Side-chain swaps in a minibinder against a GreA/GreB family elongation factor

A lone tryptophan marks the site on this GreA/GreB family elongation factor, lying on a strand amid methionine, leucine and isoleucine side chains, with lysines nearby. The binder is a 66-residue protein with two helices. All structures and outcomes here are computed predictions that no measurement has verified.

Target sequence: MKPTPTFCKSDYQFLRELILKSKNSTNTKEANQLSQELDRAVISKESELDSVIRINSIVTIEDVKAKKQMKIQIVLPSAADVKQSKISILAPLSVAIIGFKENDEVDWELPAGIKTLKVIAVDNSAVHHS

Starting binder sequence: MPSLEEIIEKFRRQMRAARELYRRQLRELEEGGGSEDAREFVFIFHLTMLIDAERQFRADLRELRQ

A model of the two together, with the target as the first chain:
């Protein structure tokens, strides 16, 4: 069963704006994929998102088959930085996992096939609260 | 507004950082007896980092031409 992504109202509105600005960029595929996820998303109160992957979340994910974990921070495109493991929200990996929560298993569709990723931990201490 | 030289230097830094991260992750797998599946995931993660760096580079160049 595919989990349903969750966003608060302000994150949802922000991501819709980001998608509109990205139409004429190299990220068109990922913007379309994110739009599809937003179309099916559940809107929740920000106080209910402590374990949900948001912009600026620090996330530990695991390739279930490989039993290999990676730790990343999802950031705005302008803040992306490989040395700090900060990955753009519009990167393929980011779009696959945004809005999901700890213990969710999500499918990441790749040319060579589907990888199942498990969300091991979400640290939202760096997430901006409005 | 960053110069062309600054944009190129940032890109070179990101590519170097990606290569260093990849080499470190591969070394860790070798020391821990990593599987072929784990090596594949590390490689795919590396490709994700390169794609992100290249897209940032192209976006910076696009902004400079405006």

Each round alters the current lead, the best design so far, and swaps always refer to the binder.

In round 1, p.Lys10Arg/p.Phe45Ile is predicted to bind far worse than the starting design. Binder Phe45, on helix 2, lies against the hydrophobic target residues Met70, Ile72, Ile87 and Leu93, while binder Lys10 has no stable contact. The variant cannot be placed reliably. Isoleucine may underfill the patch in this background, but neither swap is tested alone.

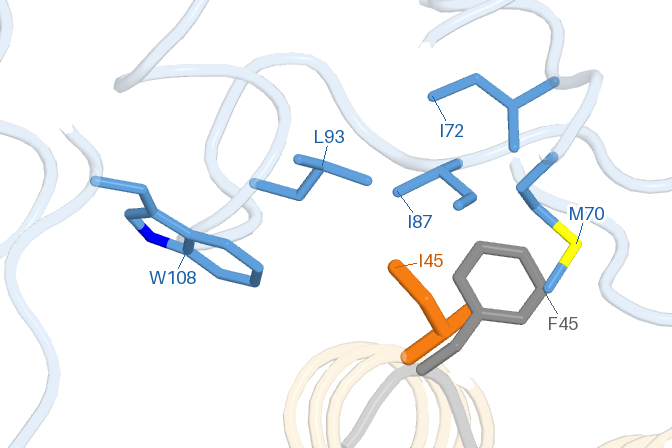
The p.Phe45Ile swap, with the old side chain gray, the new one orange, and target Met70, Ile72, Ile87 and Leu93 blue. Throughout, dashed lines are the polar contacts of just the one model drawn; the text goes by what most predictions agree on, which may be fewer bonds.

In round 2, p.Gln25Ala/p.Asp37Val/p.Phe41Ala/p.Phe45Tyr ranks far below the current lead for predicted binding. In the lead, binder Gln25 touches target Met70, binder Asp37 pairs with target Lys65, and binder Phe41 sits among target Asp63, Lys68, Met70 and Leu117. No dependable complex emerges. Removing a ring and a salt bridge while adding a hydroxyl to a nonpolar patch could each contribute.

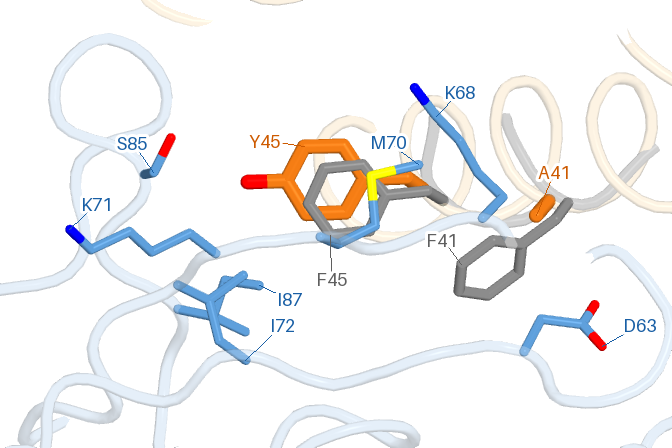
The p.Phe41Ala/p.Phe45Tyr swaps, overlaid on the earlier pose, near target Asp63, Lys68, Met70 and Ile72.

With p.Ala38Leu/p.Phe41Trp/p.Gln56Met in round 3, the binder likely ranks far below the current lead. Binder Ala38 originally grazes target Ala66 and Lys68, and binder Gln56 grazes target Pro77 and Ser78. The variant's placement is uncertain, but enlarging both 38 and 41, a helical turn apart, may crowd target Lys68.

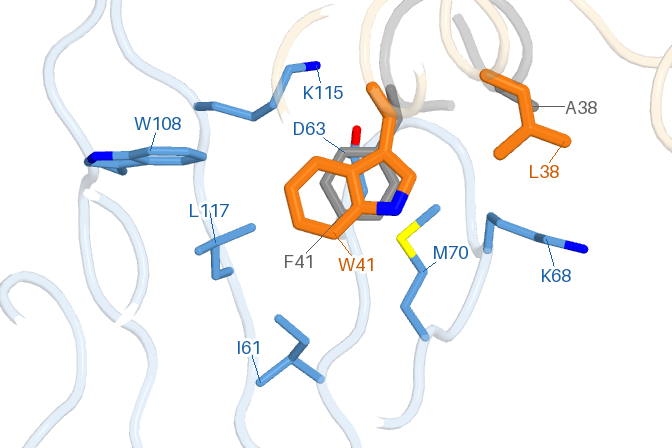
The p.Ala38Leu/p.Phe41Trp swaps near target Asp63, Lys68, Met70 and Trp108.

After p.Gln25Leu/p.Ala38Leu/p.Phe45His/p.Met49Tyr in round 4, the binder is expected to bind much more loosely. Binder Met49 originally rests on target Val82 and Ile87. The new contacts cannot be modelled with confidence, though polar groups at 45 and 49 plausibly suit this hydrophobic surface poorly.

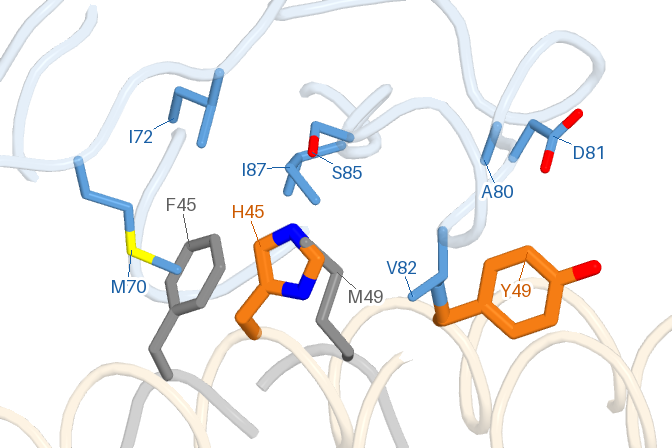
The p.Phe45His/p.Met49Tyr swaps near target Met70, Ile72, Val82 and Ile87.

In round 5, p.Met1Ser/p.Gly34Glu/p.Met49Phe/p.Ala53Val is predicted to bind far better and becomes the current lead. Binder Phe49 meets target Val82 and Ser85, and binder Val53 brushes that same valine, while loop positions 1 and 34 make no lasting contact. Binder Ile51 and Asp52 gain target Pro92 and Ala91, respectively, although binder Phe45 loses target Ile87. The rigid ring at 49 may seat helix 2 better against the target loop, but its share is not isolated.

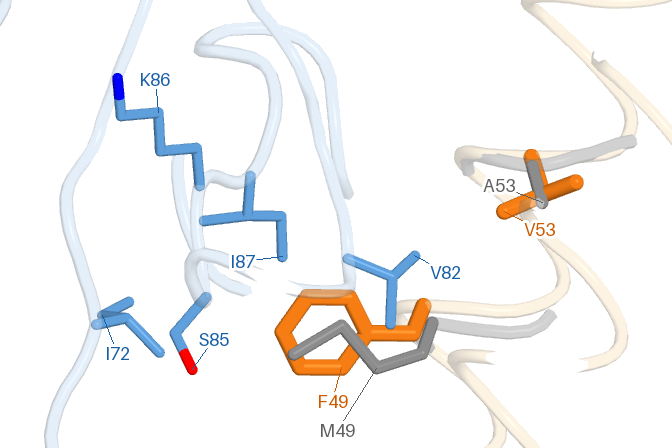
The p.Met49Phe/p.Ala53Val swaps near target Val82, Ser85 and Ile87.

In round 6, p.Asp37Glu/p.Arg55Ala ranks about level for predicted binding, and the lead stands. Binder Glu37 still touches target Lys65 and Ala66 but lacks the salt bridge. Binder Ala55 gives up arginine's hydrogen bond to target Asn27 and salt bridge to target Glu30. These polar links seem dispensable, perhaps because water competes for them.

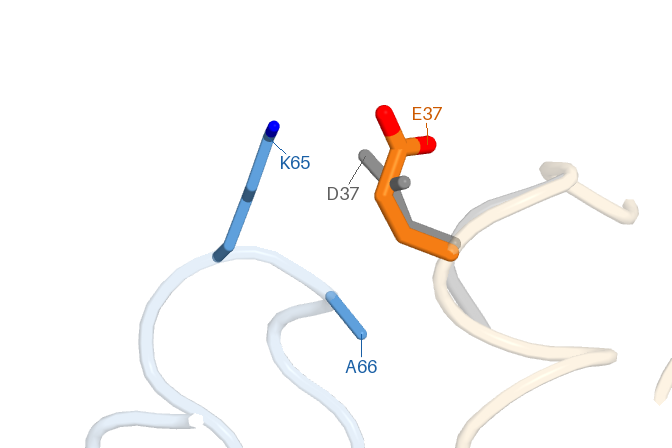
The p.Asp37Glu swap beside target Lys65 and Ala66.

With p.Leu29Val/p.Ile44Ala in round 7, the binder likely ranks above the current lead, and both swaps are kept. Binder Val29, on helix 1, retains target Lys68. Binder Ala44 retains target Trp108 and Leu110 but releases target Lys115. Binder Phe41 now reaches the tryptophan, and binder Glu34 pairs with target Lys68, suggesting that smaller side chains let the helices settle closer.

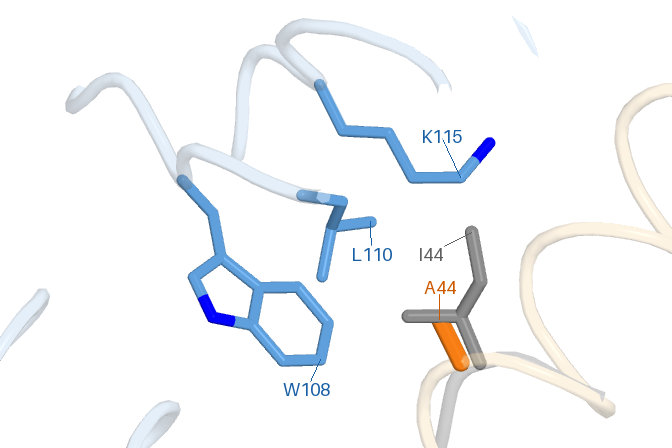
The p.Ile44Ala swap beside target Trp108, Leu110 and Lys115.

After p.Lys10Arg/p.Thr48Ala/p.Arg58Ile in round 8, the binder is predicted to bind more loosely. Binder Thr48 hydrogen-bonds to the backbone of target Leu93, whereas alanine touches only target Trp108. Binder position 58 keeps target Thr26, and position 10 stays off the interface. The lost bond is one possible cause, but a salt bridge from binder Glu40 to target Lys115 also disappears.

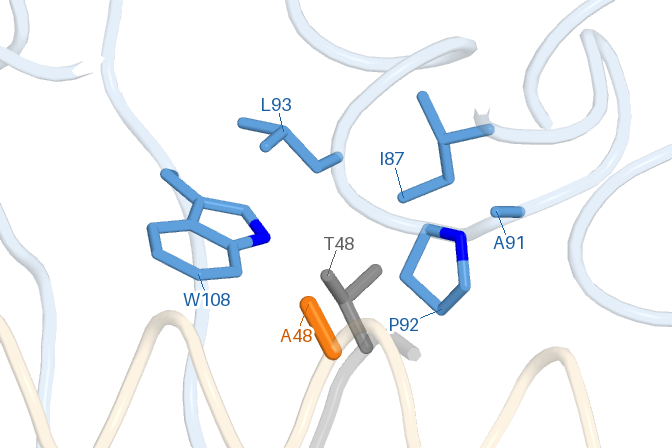
The p.Thr48Ala swap near target Pro92, Leu93 and Trp108.

In round 9, p.Phe41Ile/p.Phe45Leu/p.Asp52Pro/p.Arg62Glu is expected to bind far worse than the current lead. Binder Ile41 loses target Lys115 and Leu117, and binder Leu45 keeps only target Met70. Proline at 52 removes a hydrogen bond to the backbone of target Ser88 and may distort helix 2. Binder position 62 stays out of contact.

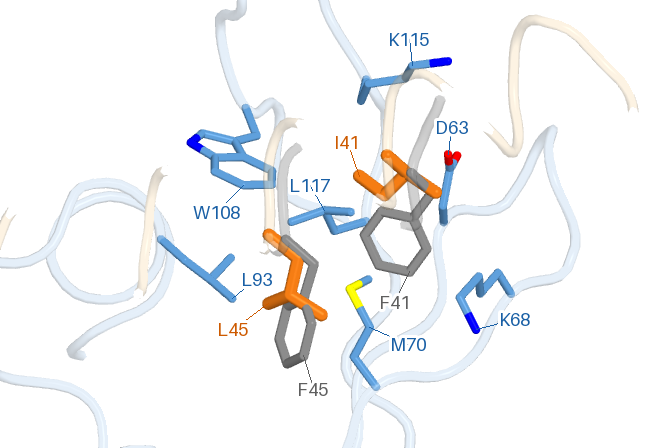
The p.Phe41Ile/p.Phe45Leu swaps near target Met70, Leu93, Trp108 and Leu117.

In round 10, p.Glu34Asp/p.Phe49Ala ranks below the current lead for predicted binding. Binder Phe49 spans target Val82, Ser85 and Ile87, but alanine only skims the valine. The shorter binder Asp34 misses target Lys68, although binder Glu28 takes over that salt bridge, so the missing ring seems the likelier cause.

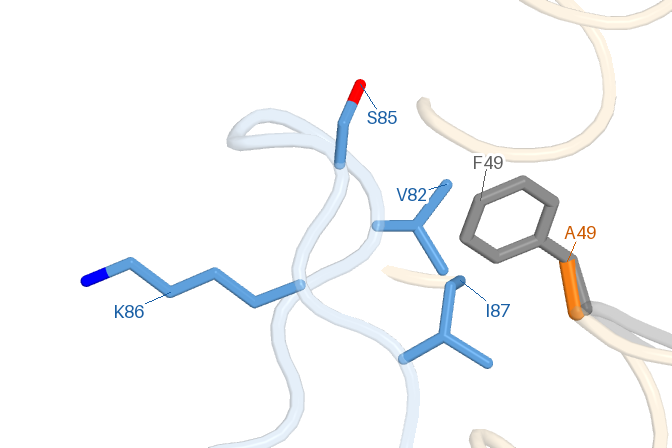
The p.Phe49Ala swap near target Val82, Ser85 and Ile87.

With p.Gln25Asn/p.Phe45Ile/p.Gln56Ile in round 11, the binder likely ranks above the current lead and replaces it. Binder Ile45 keeps target Met70 and trades target Ile72 and Leu93 for Trp108. Binder Asn25 also stays on the methionine, binder Ile56 lightly meets target Pro77 and Ala80, and binder Glu28 pairs with target Lys68. The same isoleucine at 45 accompanies a large loss in round 1, so its value may depend on the surrounding swaps.

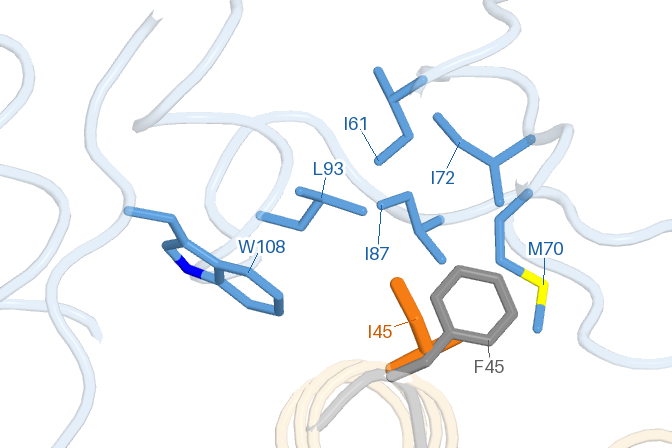
The p.Phe45Ile swap near target Met70, Ile72, Leu93 and Trp108.

After p.Ala18Ser/p.Ala44Gly/p.Phe49Tyr/p.Asp52Glu in round 12, the binder is expected to bind much more loosely. Binder Gly44 hardly reaches target Trp108 and Leu110, and binder Glu52 loses aspartate's hydrogen bonds to target Ser88. Binder Ser18 and Tyr49 keep their predecessors' partners. A missing methyl, a more flexible helix and an overlong acid are all plausible costs.

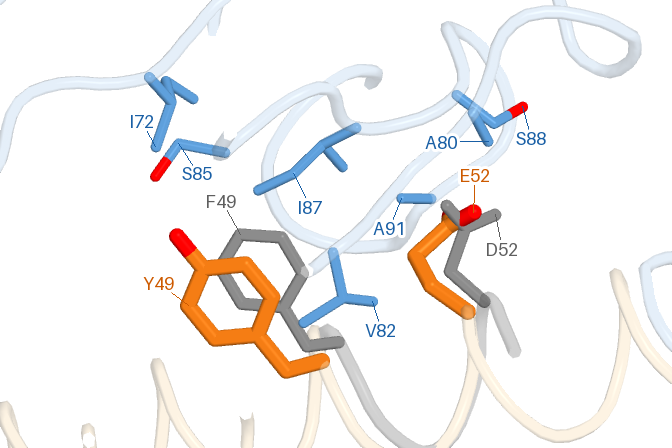
The p.Phe49Tyr/p.Asp52Glu swaps near target Val82, Ile87, Ser88 and Ala91.

In round 13, p.Gln14Arg/p.Glu28Asp/p.Asp37Thr/p.Phe49Val is predicted to bind far worse than the current lead. Binder Arg14, on helix 1, loses glutamine's hydrogen bonds to target Asp81 and the Val82 backbone. Binder positions 28 and 37 lose their salt bridges to target Lys68 and Lys65, and binder Val49 reaches only target Val82. These losses cannot be weighed separately.

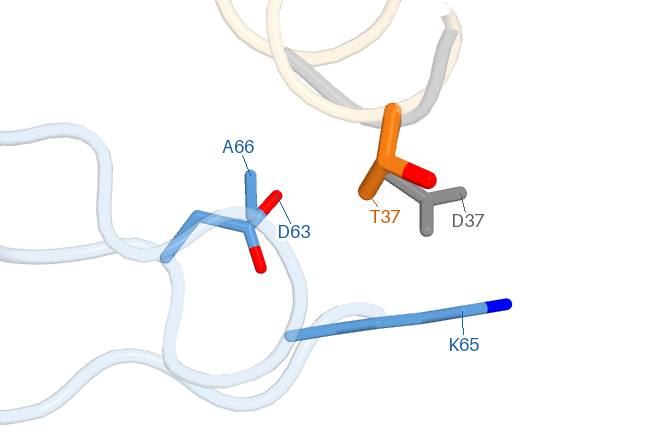
The p.Asp37Thr swap beside target Asp63, Lys65 and Ala66.

In round 14, p.Asp37Lys/p.Phe41Glu/p.Thr48Leu/p.Ile56Leu ranks far below the current lead for predicted binding. No trustworthy arrangement is found. Judging from the lead, binder Lys37 would face a like charge in target Lys65, and binder Glu41 would put an acid beside target Asp63, Ile61 and Leu117. Leucine also lacks the hydroxyl of binder Thr48.

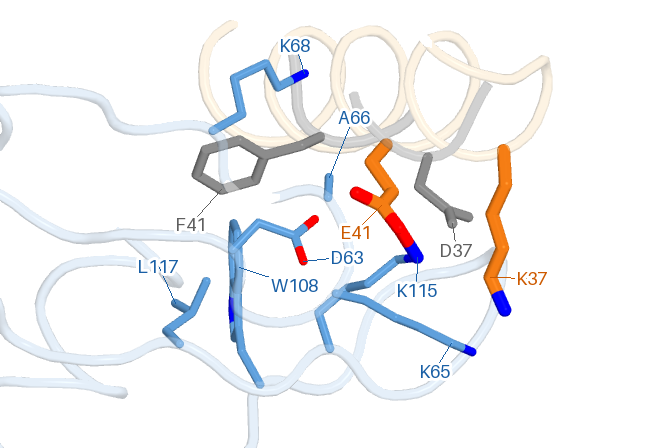
The p.Asp37Lys/p.Phe41Glu swaps near target Asp63, Lys65, Lys68 and Leu117.

With p.Glu30Asp/p.His46Tyr/p.Thr48Ala in round 15, the binder likely ranks alongside the current lead, which is retained. Binder positions 30 and 46 have no persistent partner. Binder Ala48 keeps target Trp108 but loses the bond to target Leu93, suggesting that this bond alone may not explain round 8.

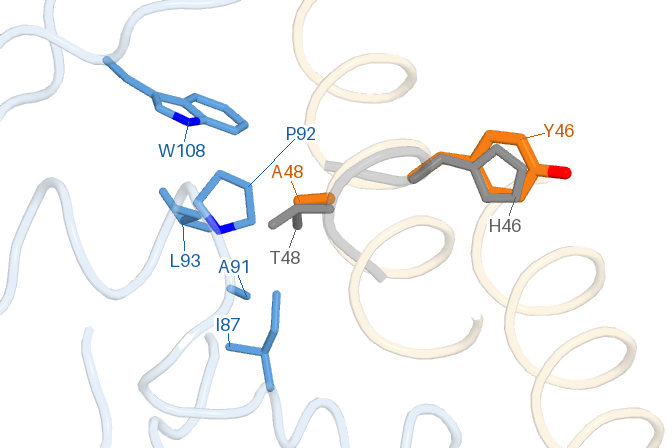
The p.His46Tyr/p.Thr48Ala swaps with target Pro92, Leu93 and Trp108.

After p.Val29Lys/p.Thr48Leu/p.Phe49Val in round 16, the binder is expected to bind much more loosely. Binder Lys29 leaves target Lys68, perhaps through repulsion. Binder Leu48 exchanges target Leu93 for Pro92, and binder Val49 loses target Ser85 and Ile87. Too much bulk at 48 and too little at 49 may unseat the helix.

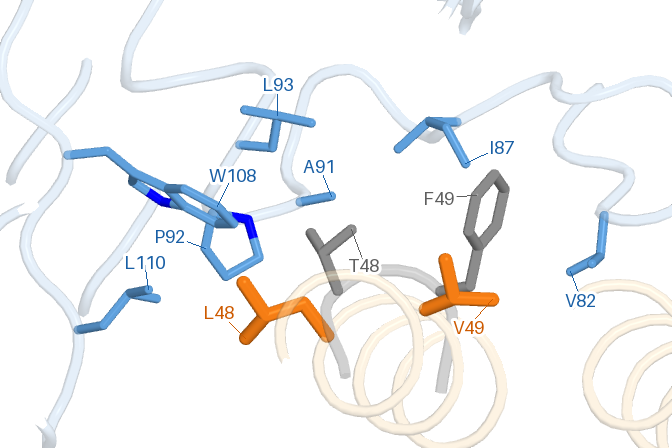
The p.Thr48Leu/p.Phe49Val swaps near target Val82, Pro92, Leu93 and Trp108.

In round 17, p.Gln14Arg/p.Ala18His/p.Phe41Ser is predicted to bind far worse than the current lead. The binding geometry is unresolved. Serine would presumably leave the hydrophobic seat of binder Phe41 empty, while larger residues at 14 and 18 could disturb the approach of helix 1 to target Val82.

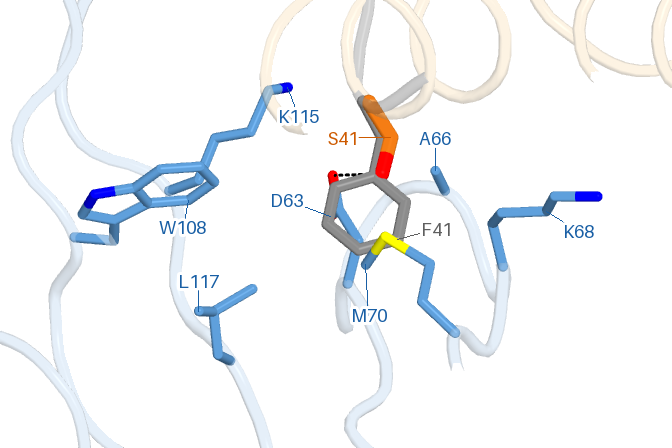
The p.Phe41Ser swap near target Asp63, Lys68, Met70 and Leu117.

In round 18, p.Asn25Lys/p.Ile51Leu ranks about equally for predicted binding and is not carried forward. Binder Lys25 still touches target Met70, and binder Leu51 still covers target Pro92, consistent with contacts that demand little in shape.

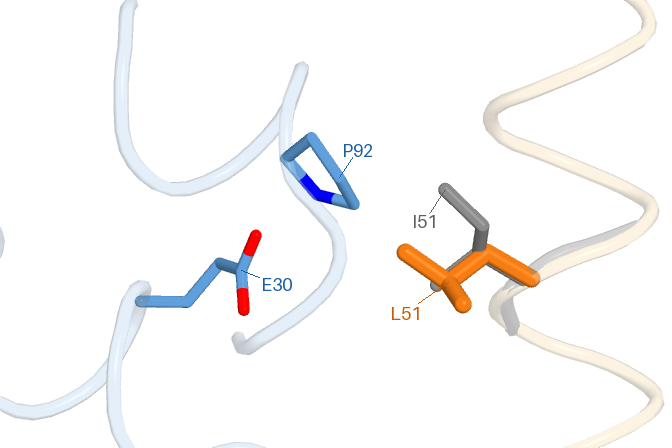
The p.Ile51Leu swap beside target Glu30 and Pro92.

The best design is the lead from round 11, predicted to bind far better than the start through a confidently modelled interface. It carries p.Met1Ser/p.Gln25Asn/p.Leu29Val/p.Gly34Glu/p.Ile44Ala/p.Phe45Ile/p.Met49Phe/p.Ala53Val/p.Gln56Ile.

Final binder sequence: SPSLEEIIEKFRRQMRAARELYRRNLREVEEGGESEDAREFVFAIHLTFLIDVERIFRADLRELRQ

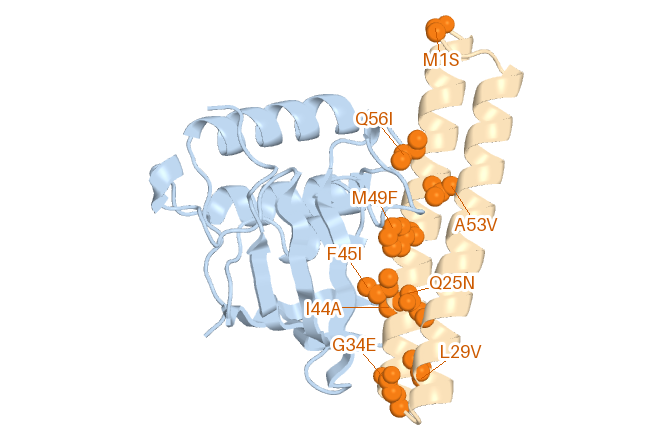
The final complex, with the target pale blue, the binder pale orange and side chains that differ from the start as orange spheres.

The predictions favor an interface carried by binder helix 2, although every preference is inferred from combined swaps. They favor phenylalanine at 41, against target Met70 and Leu117, and at 49, across target Val82, Ser85 and Ile87. Between these rings, target Trp108 appears best served by alanine at 44, a hydrophobic residue at 45 (isoleucine in the final background), and a small threonine or alanine at 48. Binder Asp52 and Gln14 supply hydrogen bonds to the target backbone, and acids at 28, 34 and 37 complement target Lys68 and Lys65, though the salt bridges from binder 37 and 55 seem optional. The predictions disfavor designs that replace Phe41, shrink or hydroxylate Phe49, put glycine at 44 or leucine at 48, exchange Asp52 or Gln14, or aim lysines at the target's own.